# A nanobody against a Dictyostelium EF1B exchange domain

The target is the translation elongation factor EF1B beta/delta subunit guanine nucleotide exchange domain-containing protein from Dictyostelium.

Target sequence: MHKTSVIFLISPATEETNIQDVEKNIKNIKMDGLTWGEFRKEPLTGKLSRLRALAVVDNKTSVDDLEEKINNMDLVQSVDIEAMSEI

Starting nanobody, numbered sequentially along the chain: EVQLVESGGGLVQAGGSLRLSCAASGFTFSKQMMTWYRQAPGKEREWVAAIAGNGRTSYADSVKGRFTISRDNSKNTVYLQMNSLKPEDTAVYYCNVPLNVLSLDADSYWGQGTQVTVSS

Modelled complex:
């Protein structure tokens, strides 16, 4: 069984978006083979913050599908993959 | 043993271009996401650009449209083409590979960096 760790960097939809709601909505994503790890809020400038999230997926989960789910959320402006490694 | 060696830095006038290289060894290069970071004096290290094993790229907003990351898997090398350089791009540029990432603070491997200085 091969597992892949992924760190997502998530920008909230607006500077007024509650980052804790973003985290809650992302944690509620359920996909076969997906396990969520640590979430960390990162202040940027002024009111802007980003959310960094660790996911571990196996071969049943498409990383591209997960990224698209996150990107399509109303509370999310954009998502980037910051790191990805086989573990 | 993992090694990352950056090159291609130098002094350049604003508006100019530089191409950075990072030669990698000690891991399966074609499968790993490779990343460029930079650190200006007195500032925290800043993520710049990344390229996945499948060639997918991503960029910080401050460099979009000016910088291009690429890789050559036959040479185990990642590149950063930097165009339209500004004095605020002045920094040491680091190549990075995160292996066995198990936490947000997981160990990464870093090169020694290459200095880029953009004069006004």
């Amino acid at each position: 069984m091969h597992k892949t760790s992924v760190i997502f960097l998530i920008s909230p939809a607006t500077e007024e978006t509650n980052i804790q709601d973003v985290e809650k909505n992302i944690k509620n994503i359920k996909m076969d083979g997906l396990t969520w790890g640590e979430f960390r809020k990162e202040p940027l400038t002024g009111k802007l913050s980003r959310l960094r999230a660790l996911a571990v997926v196996d071969n049943k989960t498409s990383v591209d599908d997960l990224e698209e789910k996150i990107n399509n959320m109303d509370l999310v402006q954009s998502v980037d993959i910051e790191a990805m490694s086989e573990i | 043993e993992v090694q990352l060696v950056e090159s291609g830095g130098g002094l350049v006038q604003a508006g100019g271009s530089l191409r950075l290289s990072c030669a990698a060894s000690g891991f399966t290069f074609s499968k790993q996401m490779m990343t460029w970071y930079r650190q200006a004096p007195g500032k925290e290290r800043e993520w710049v650009a990344a390229i996945a094993g499948n060639g997918r790229t991503s960029y910080a907003d401050s460099v979009k449209g000016r910088f291009t990351i690429s890789r050559d898997n036959s040479k185990n090398t990642v590149y950063l083409q930097m165009n339209s350089l500004k004095p605020e791009d002045t920094a040491v540029y680091y190549c990075n590979v995160p292996l066995n990432v198990l936490s947000l603070d997981a160990d990464s491997y870093w090169g020694q960096g290459t200095q880029v200085t953009v004069s006004s």

All structures and binding changes here are computed, not measured, and reflect how a structure prediction model rates each variant's interface.

## CDR3 and the target's strands

Trial 1 is V101->N/S103->Y. Think of this pair as a large downgrade to predicted binding. In the starting nanobody, V101 of CDR3 rests against target S5, I7 and S85, while S103 only grazes target I7 and L54. A polar amide may suit the valine's site poorly, or tyrosine may be too bulky, but the variant has no reliable pose to distinguish these explanations.

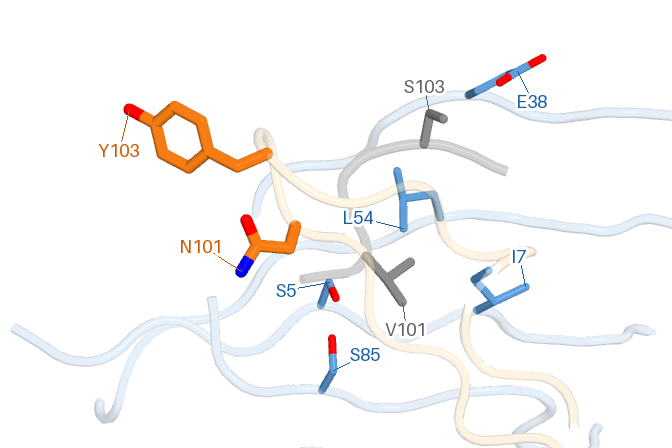
V101->N/S103->Y laid onto the earlier pose near target S5, I7, L54 and S85, with old side chains gray, new ones orange and target residues blue. Dashes in these pictures mark polar contacts in a single prediction; the discussion ignores those that don't recur across predictions.

Trial 2 is D105->Q. For binding to the target, this substitution is predicted to be harmful. D105 in CDR3 forms a salt bridge with target R40, which neutral glutamine cannot reproduce. The variant's placement is uncertain, so the lost charge pairing is a likely cause rather than an observed one.

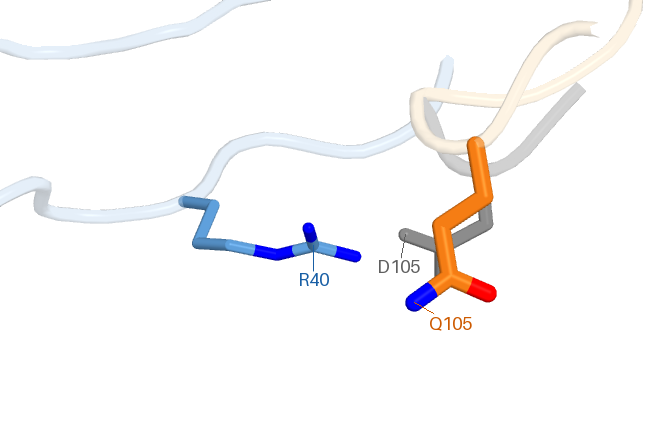
D105->Q beside target R40.

Trial 3 is P98->Y. Here is the call: predicted binding is sharply up. Proline at this CDR3 position touches only target A83. Tyrosine keeps that contact, lies against target E82 and hydrogen-bonds to it, while the binder's M33 gives up its own contact with E82. A ring tipped with a hydroxyl seems well suited to a small nonpolar residue beside an acid. This variant becomes the parent sequence.

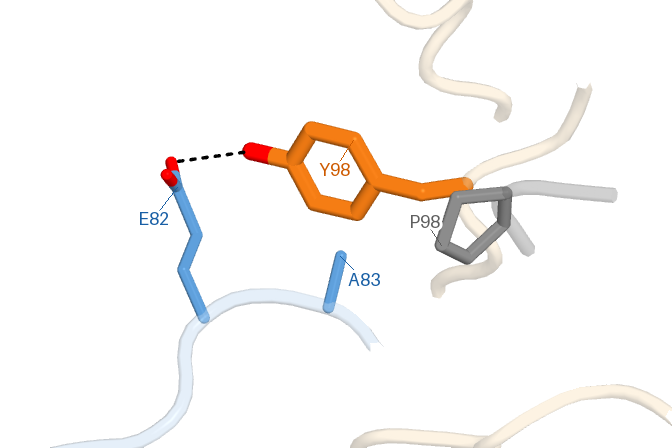
P98->Y with target E82 and A83.

Trial 4 is L104->F. Its predicted effect on binding is strongly detrimental. L104 of CDR3 sits among target I7, E38, F39, R40, R52 and L54, and makes a backbone hydrogen bond to R52. Phenylalanine touches all of these and adds A53, but loses the hydrogen bond. The binder's Y98 also loses its hold on target E82, and D105 its salt bridge, suggesting that the larger ring unsettles the loop. The parent sequence keeps leucine.

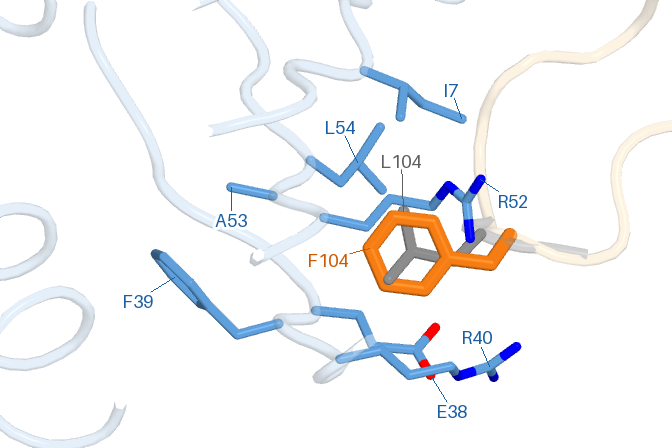
L104->F among target I7, E38, R40, R52 and L54.

## CDR1, CDR2 and the surface around target A83 and M84

Trial 5 is M33->R/Y98->L. If you make these substitutions, predicted binding goes down steeply. M33 in CDR1 covers target I81, A83 and M84, and its backbone hydrogen-bonds to that of M84. Arginine would bring charge to this nonpolar patch, while leucine lacks the hydroxyl that Y98 offers target E82. Either could be responsible, and the model finds no dependable pose.

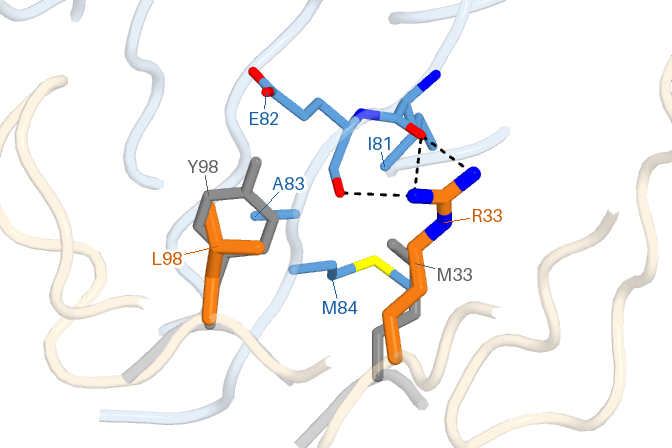
M33->R/Y98->L near target I81, E82, A83 and M84.

Trial 6 is A52->G. Swapping in glycine is expected to leave the nanobody an about equally good binder. The methyl group of A52 in CDR2 leans on target M84, which glycine scarcely reaches. That small contact apparently contributes little, and the parent sequence stays unchanged.

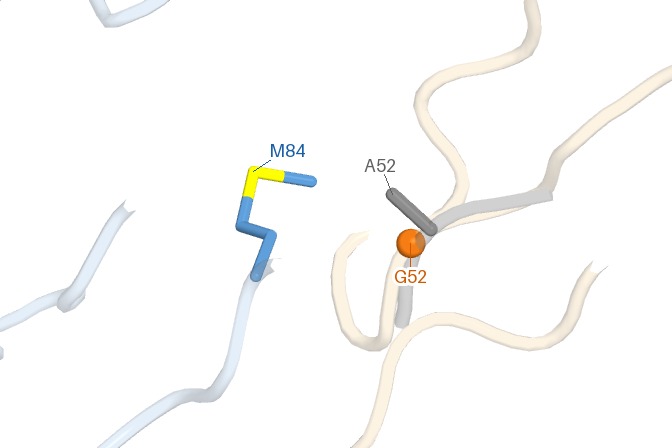
A52->G next to target M84.

Trial 7 is Y98->A/L102->R. Think of this combination as a downgrade to modelled binding. Alanine gives up the tyrosine's hydrogen bond and packing with target E82, leaving only faint contact with target A83 and S85. Arginine at CDR3 position 102 lies against target I87, which leucine only skims. Losing the tyrosine is the likelier cause given trial 3, although neither substitution is tested alone.

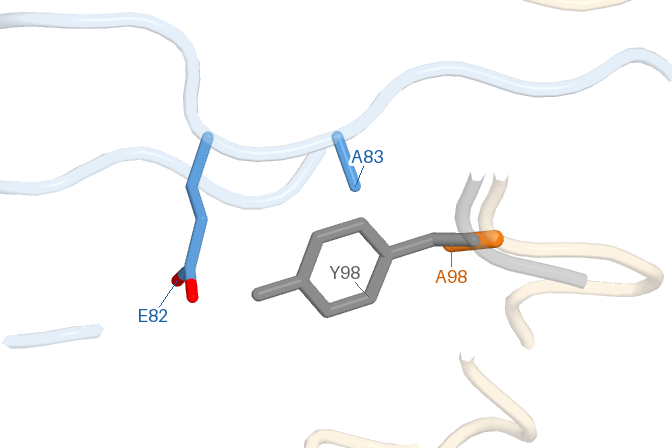
Y98->A with target E82 and A83.

Trial 8 is R56->N/S103->V. For predicted binding, the pair is harmful. R56 in CDR2 forms salt bridges with D64 and E67 on a helical part of the target, whereas the shorter, uncharged asparagine hardly reaches D64. Valine at 103 is as marginal to target I7 and L54 as serine. The lost salt bridges probably matter most, and a new contact between binder L104 and target A53 does not make up the difference.

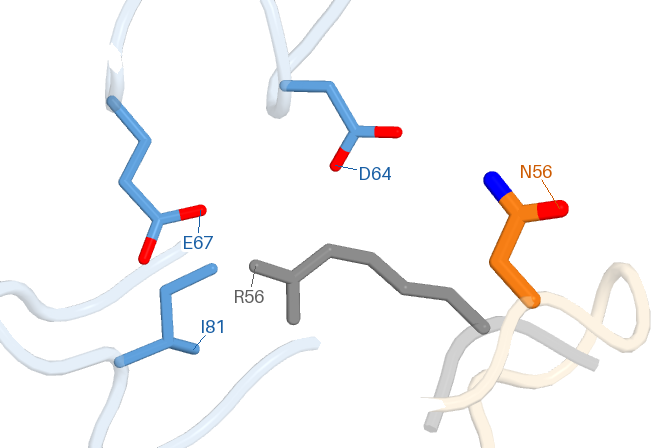
R56->N near target D64, E67 and I81.

Trial 9 is V101->P. The call for this substitution is that computed binding is down. Valine fits against target S5, I7, A83 and S85. Proline keeps the backbone hydrogen bond to S5, but its packing shifts to target S85 and I87, and the binder's L104 loses its backbone bond to target R52. The constrained ring may both uncover I7 and reshape CDR3. Valine stays in the parent sequence.

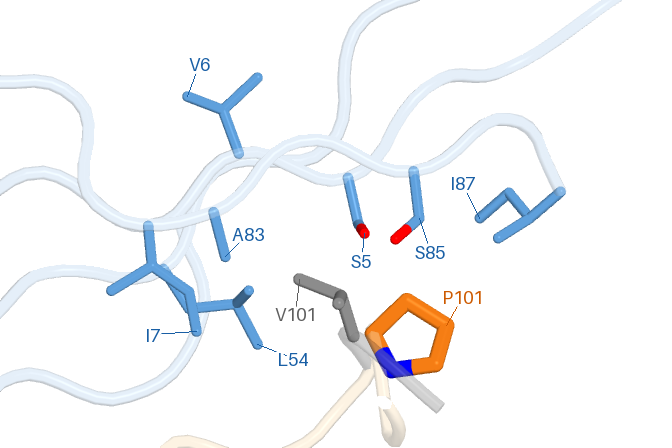
V101->P among target S5, I7, A83, S85 and I87.

Trial 10 is Q32->H/G53->P. The predicted effect on binding is favorable. In CDR1, histidine preserves the glutamine's hydrogen bond to target S85 and adds packing against it. In CDR2, glycine only brushes target E86, whereas proline settles against both M84 and E86 and may stiffen the loop. Both add contact along the same target strand, so the credit cannot be divided. The pair joins the parent sequence.

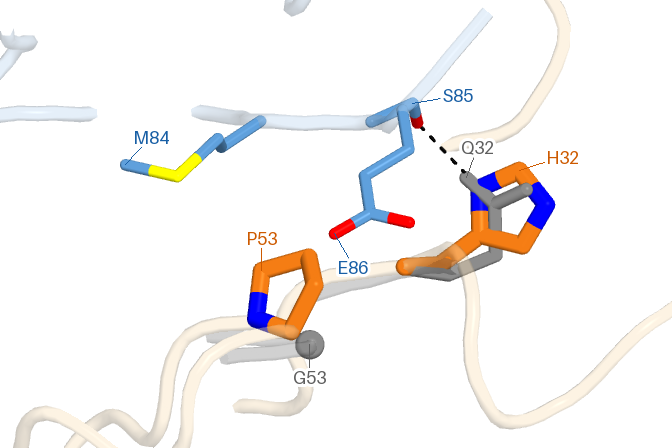
Q32->H/G53->P along target M84, S85 and E86.

Trial 11 is P53->V. If you make this substitution, binding to the target is predicted to go down. Valine touches target M84 and E86 just as proline does, and binder M33 even regains contact with target E82. The contacts therefore do not explain the loss, though proline's restraint of the backbone might. Proline is retained.

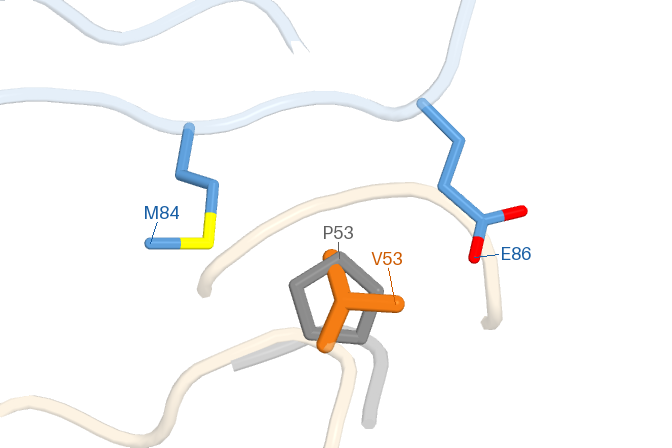
P53->V against target M84 and E86.

## CDR3 and CDR2 around target I7, R52 and M84

Trial 12 is L102->E/L104->I. Swapping in this pair is predicted to make the nanobody a stronger binder. Glutamate at 102 touches target I87, as leucine does in the current parent sequence. Isoleucine at 104 keeps target E38, R52 and L54 and the backbone bond to R52, gains A53, and releases I7, F39 and R40. Nearby, binder V101 gains contact with target V6 but loses its backbone bond to S5. The loop may sit more comfortably, but the contacts give no clear reason for the gain and neither substitution is isolated. Both are carried forward.

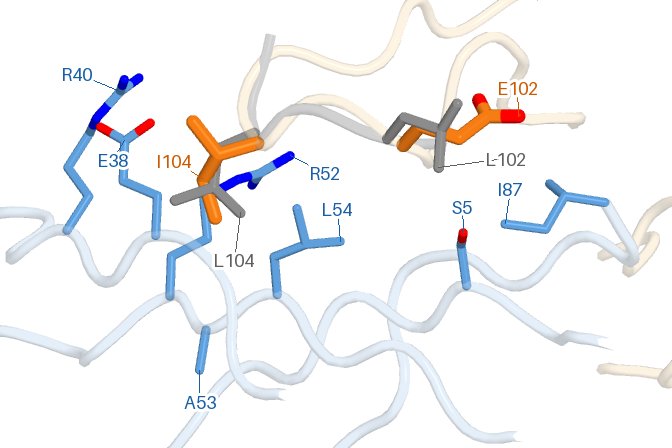
L102->E/L104->I with target E38, R52, A53, L54 and I87.

Trial 13 is Y98->K/V101->P. Think of these substitutions as a downgrade to expected binding. Lysine still lies against target E82 and A83, but forms neither the tyrosine's hydrogen bond nor a salt bridge with the acid. Proline again trades target I7 and A83 for I87, although it restores the backbone bond to S5. Because proline is unfavorable by itself in trial 9, the cost of lysine remains uncertain.

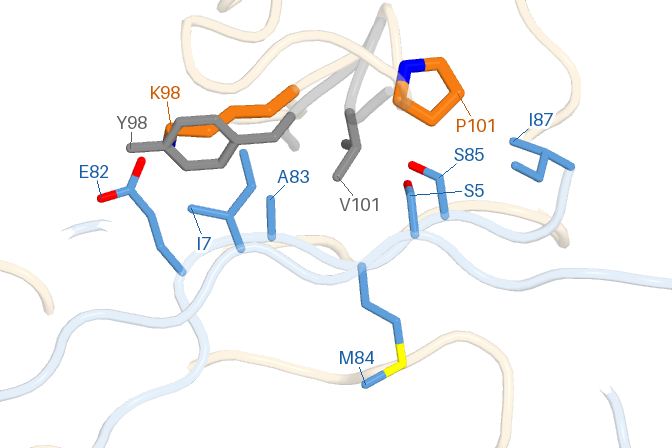
Y98->K/V101->P near target S5, I7, E82, A83, S85 and I87.

Trial 14 is A52->G/A106->F. For binding to the target, this combination is modelled as harmful. Glycine again draws back from target M84. Phenylalanine at CDR3 position 106 reaches target I7, E82 and A83, where alanine only grazes I7, but binder Y98 loses its hydrogen bond to E82 and V101 its contact with target V6. Since glycine is neutral in an earlier parent sequence, crowding by the new ring is the more plausible cause.

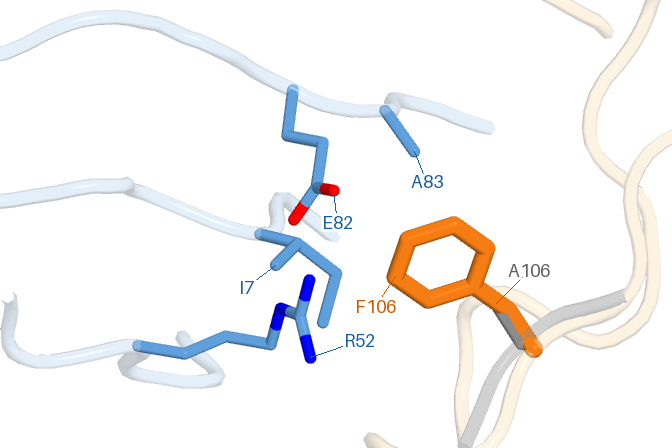
A106->F among target I7, R52, E82 and A83.

Trial 15 is A52->E/D105->I. Here the call is that predicted binding is down. Glutamate keeps the alanine's contact with target M84 but brings a negative charge close to target D64. Isoleucine touches target R40 without the aspartate's salt bridge. One substitution introduces a likely repulsion and the other removes an attraction, so both may contribute.

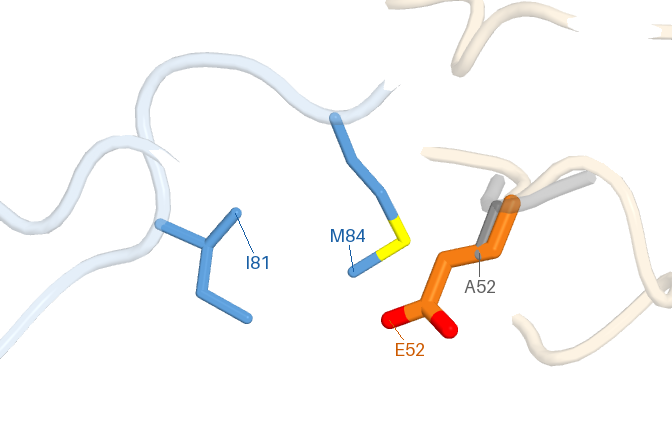
A52->E beside target I81 and M84.

Trial 16 is V101->I/I104->N. The computed effect on binding is detrimental. Isoleucine at 101 keeps most of the valine's contacts, exchanges target V6 for M84 and regains the backbone bond to S5. Asparagine at 104 adds hydrogen bonds to target E38 and R52 but leaves A53 and L54, and binder E102 loses touch with target I87. The new polar bonds may not repay the lost nonpolar packing, though the larger residue at 101 could share the blame.

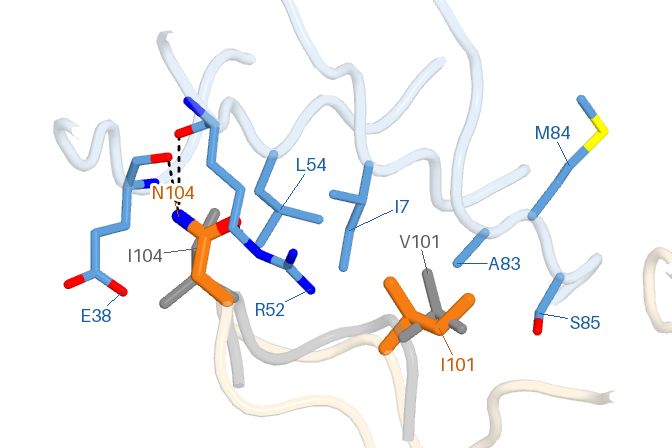
V101->I/I104->N with target I7, E38, R52, L54, M84 and S85.

## What the target wants from a binder

The best design overall comes from trial 12 and carries Q32->H/G53->P/P98->Y/L102->E/L104->I. Its interface is modelled with confidence, and its predicted binding is far better than that of the starting nanobody.

Final sequence: EVQLVESGGGLVQAGGSLRLSCAASGFTFSKHMMTWYRQAPGKEREWVAAIAPNGRTSYADSVKGRFTISRDNSKNTVYLQMNSLKPEDTAVYYCNVYLNVESIDADSYWGQGTQVTVSS

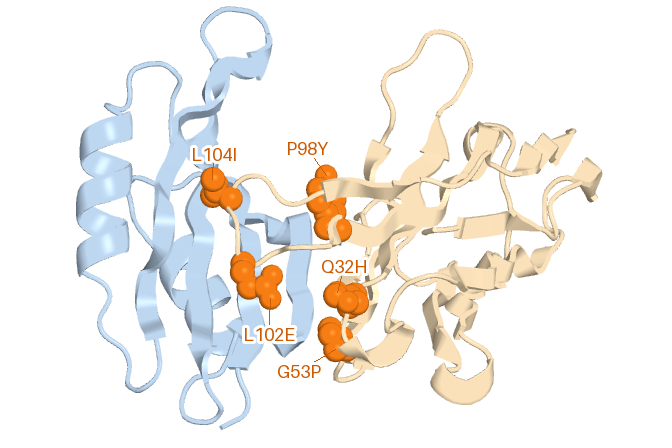
The final complex, with the target pale blue, the binder pale orange and side chains that differ from the start shown as orange spheres.

The predictions favor a binder that follows the target strand from I81 to I87. Tyrosine at binder position 98, pairing packing with a hydrogen bond to target E82, has the clearest support. Alongside it, M33 covers the nonpolar patch and pairs its backbone with target M84, H32 bonds to target S85, and proline is preferred to valine at 53.

In CDR3, the predictions favor compact aliphatic side chains: valine at 101 against target I7 and A83, and isoleucine at 104 against target A53 and L54, the latter tested together with E102. They also favor keeping two charged anchors, binder R56 for target D64 and E67, and binder D105 for target R40.

The substitutions to avoid are phenylalanine at 104, proline at 101 and removal of the charge at 105. Paired trials also caution against a large ring at 106, an acid at 52 and asparagine at 101 or 104. On this surface, the predictions do not reward extra contacts that come at the expense of the existing hydrogen bond to target E82 or the salt bridges.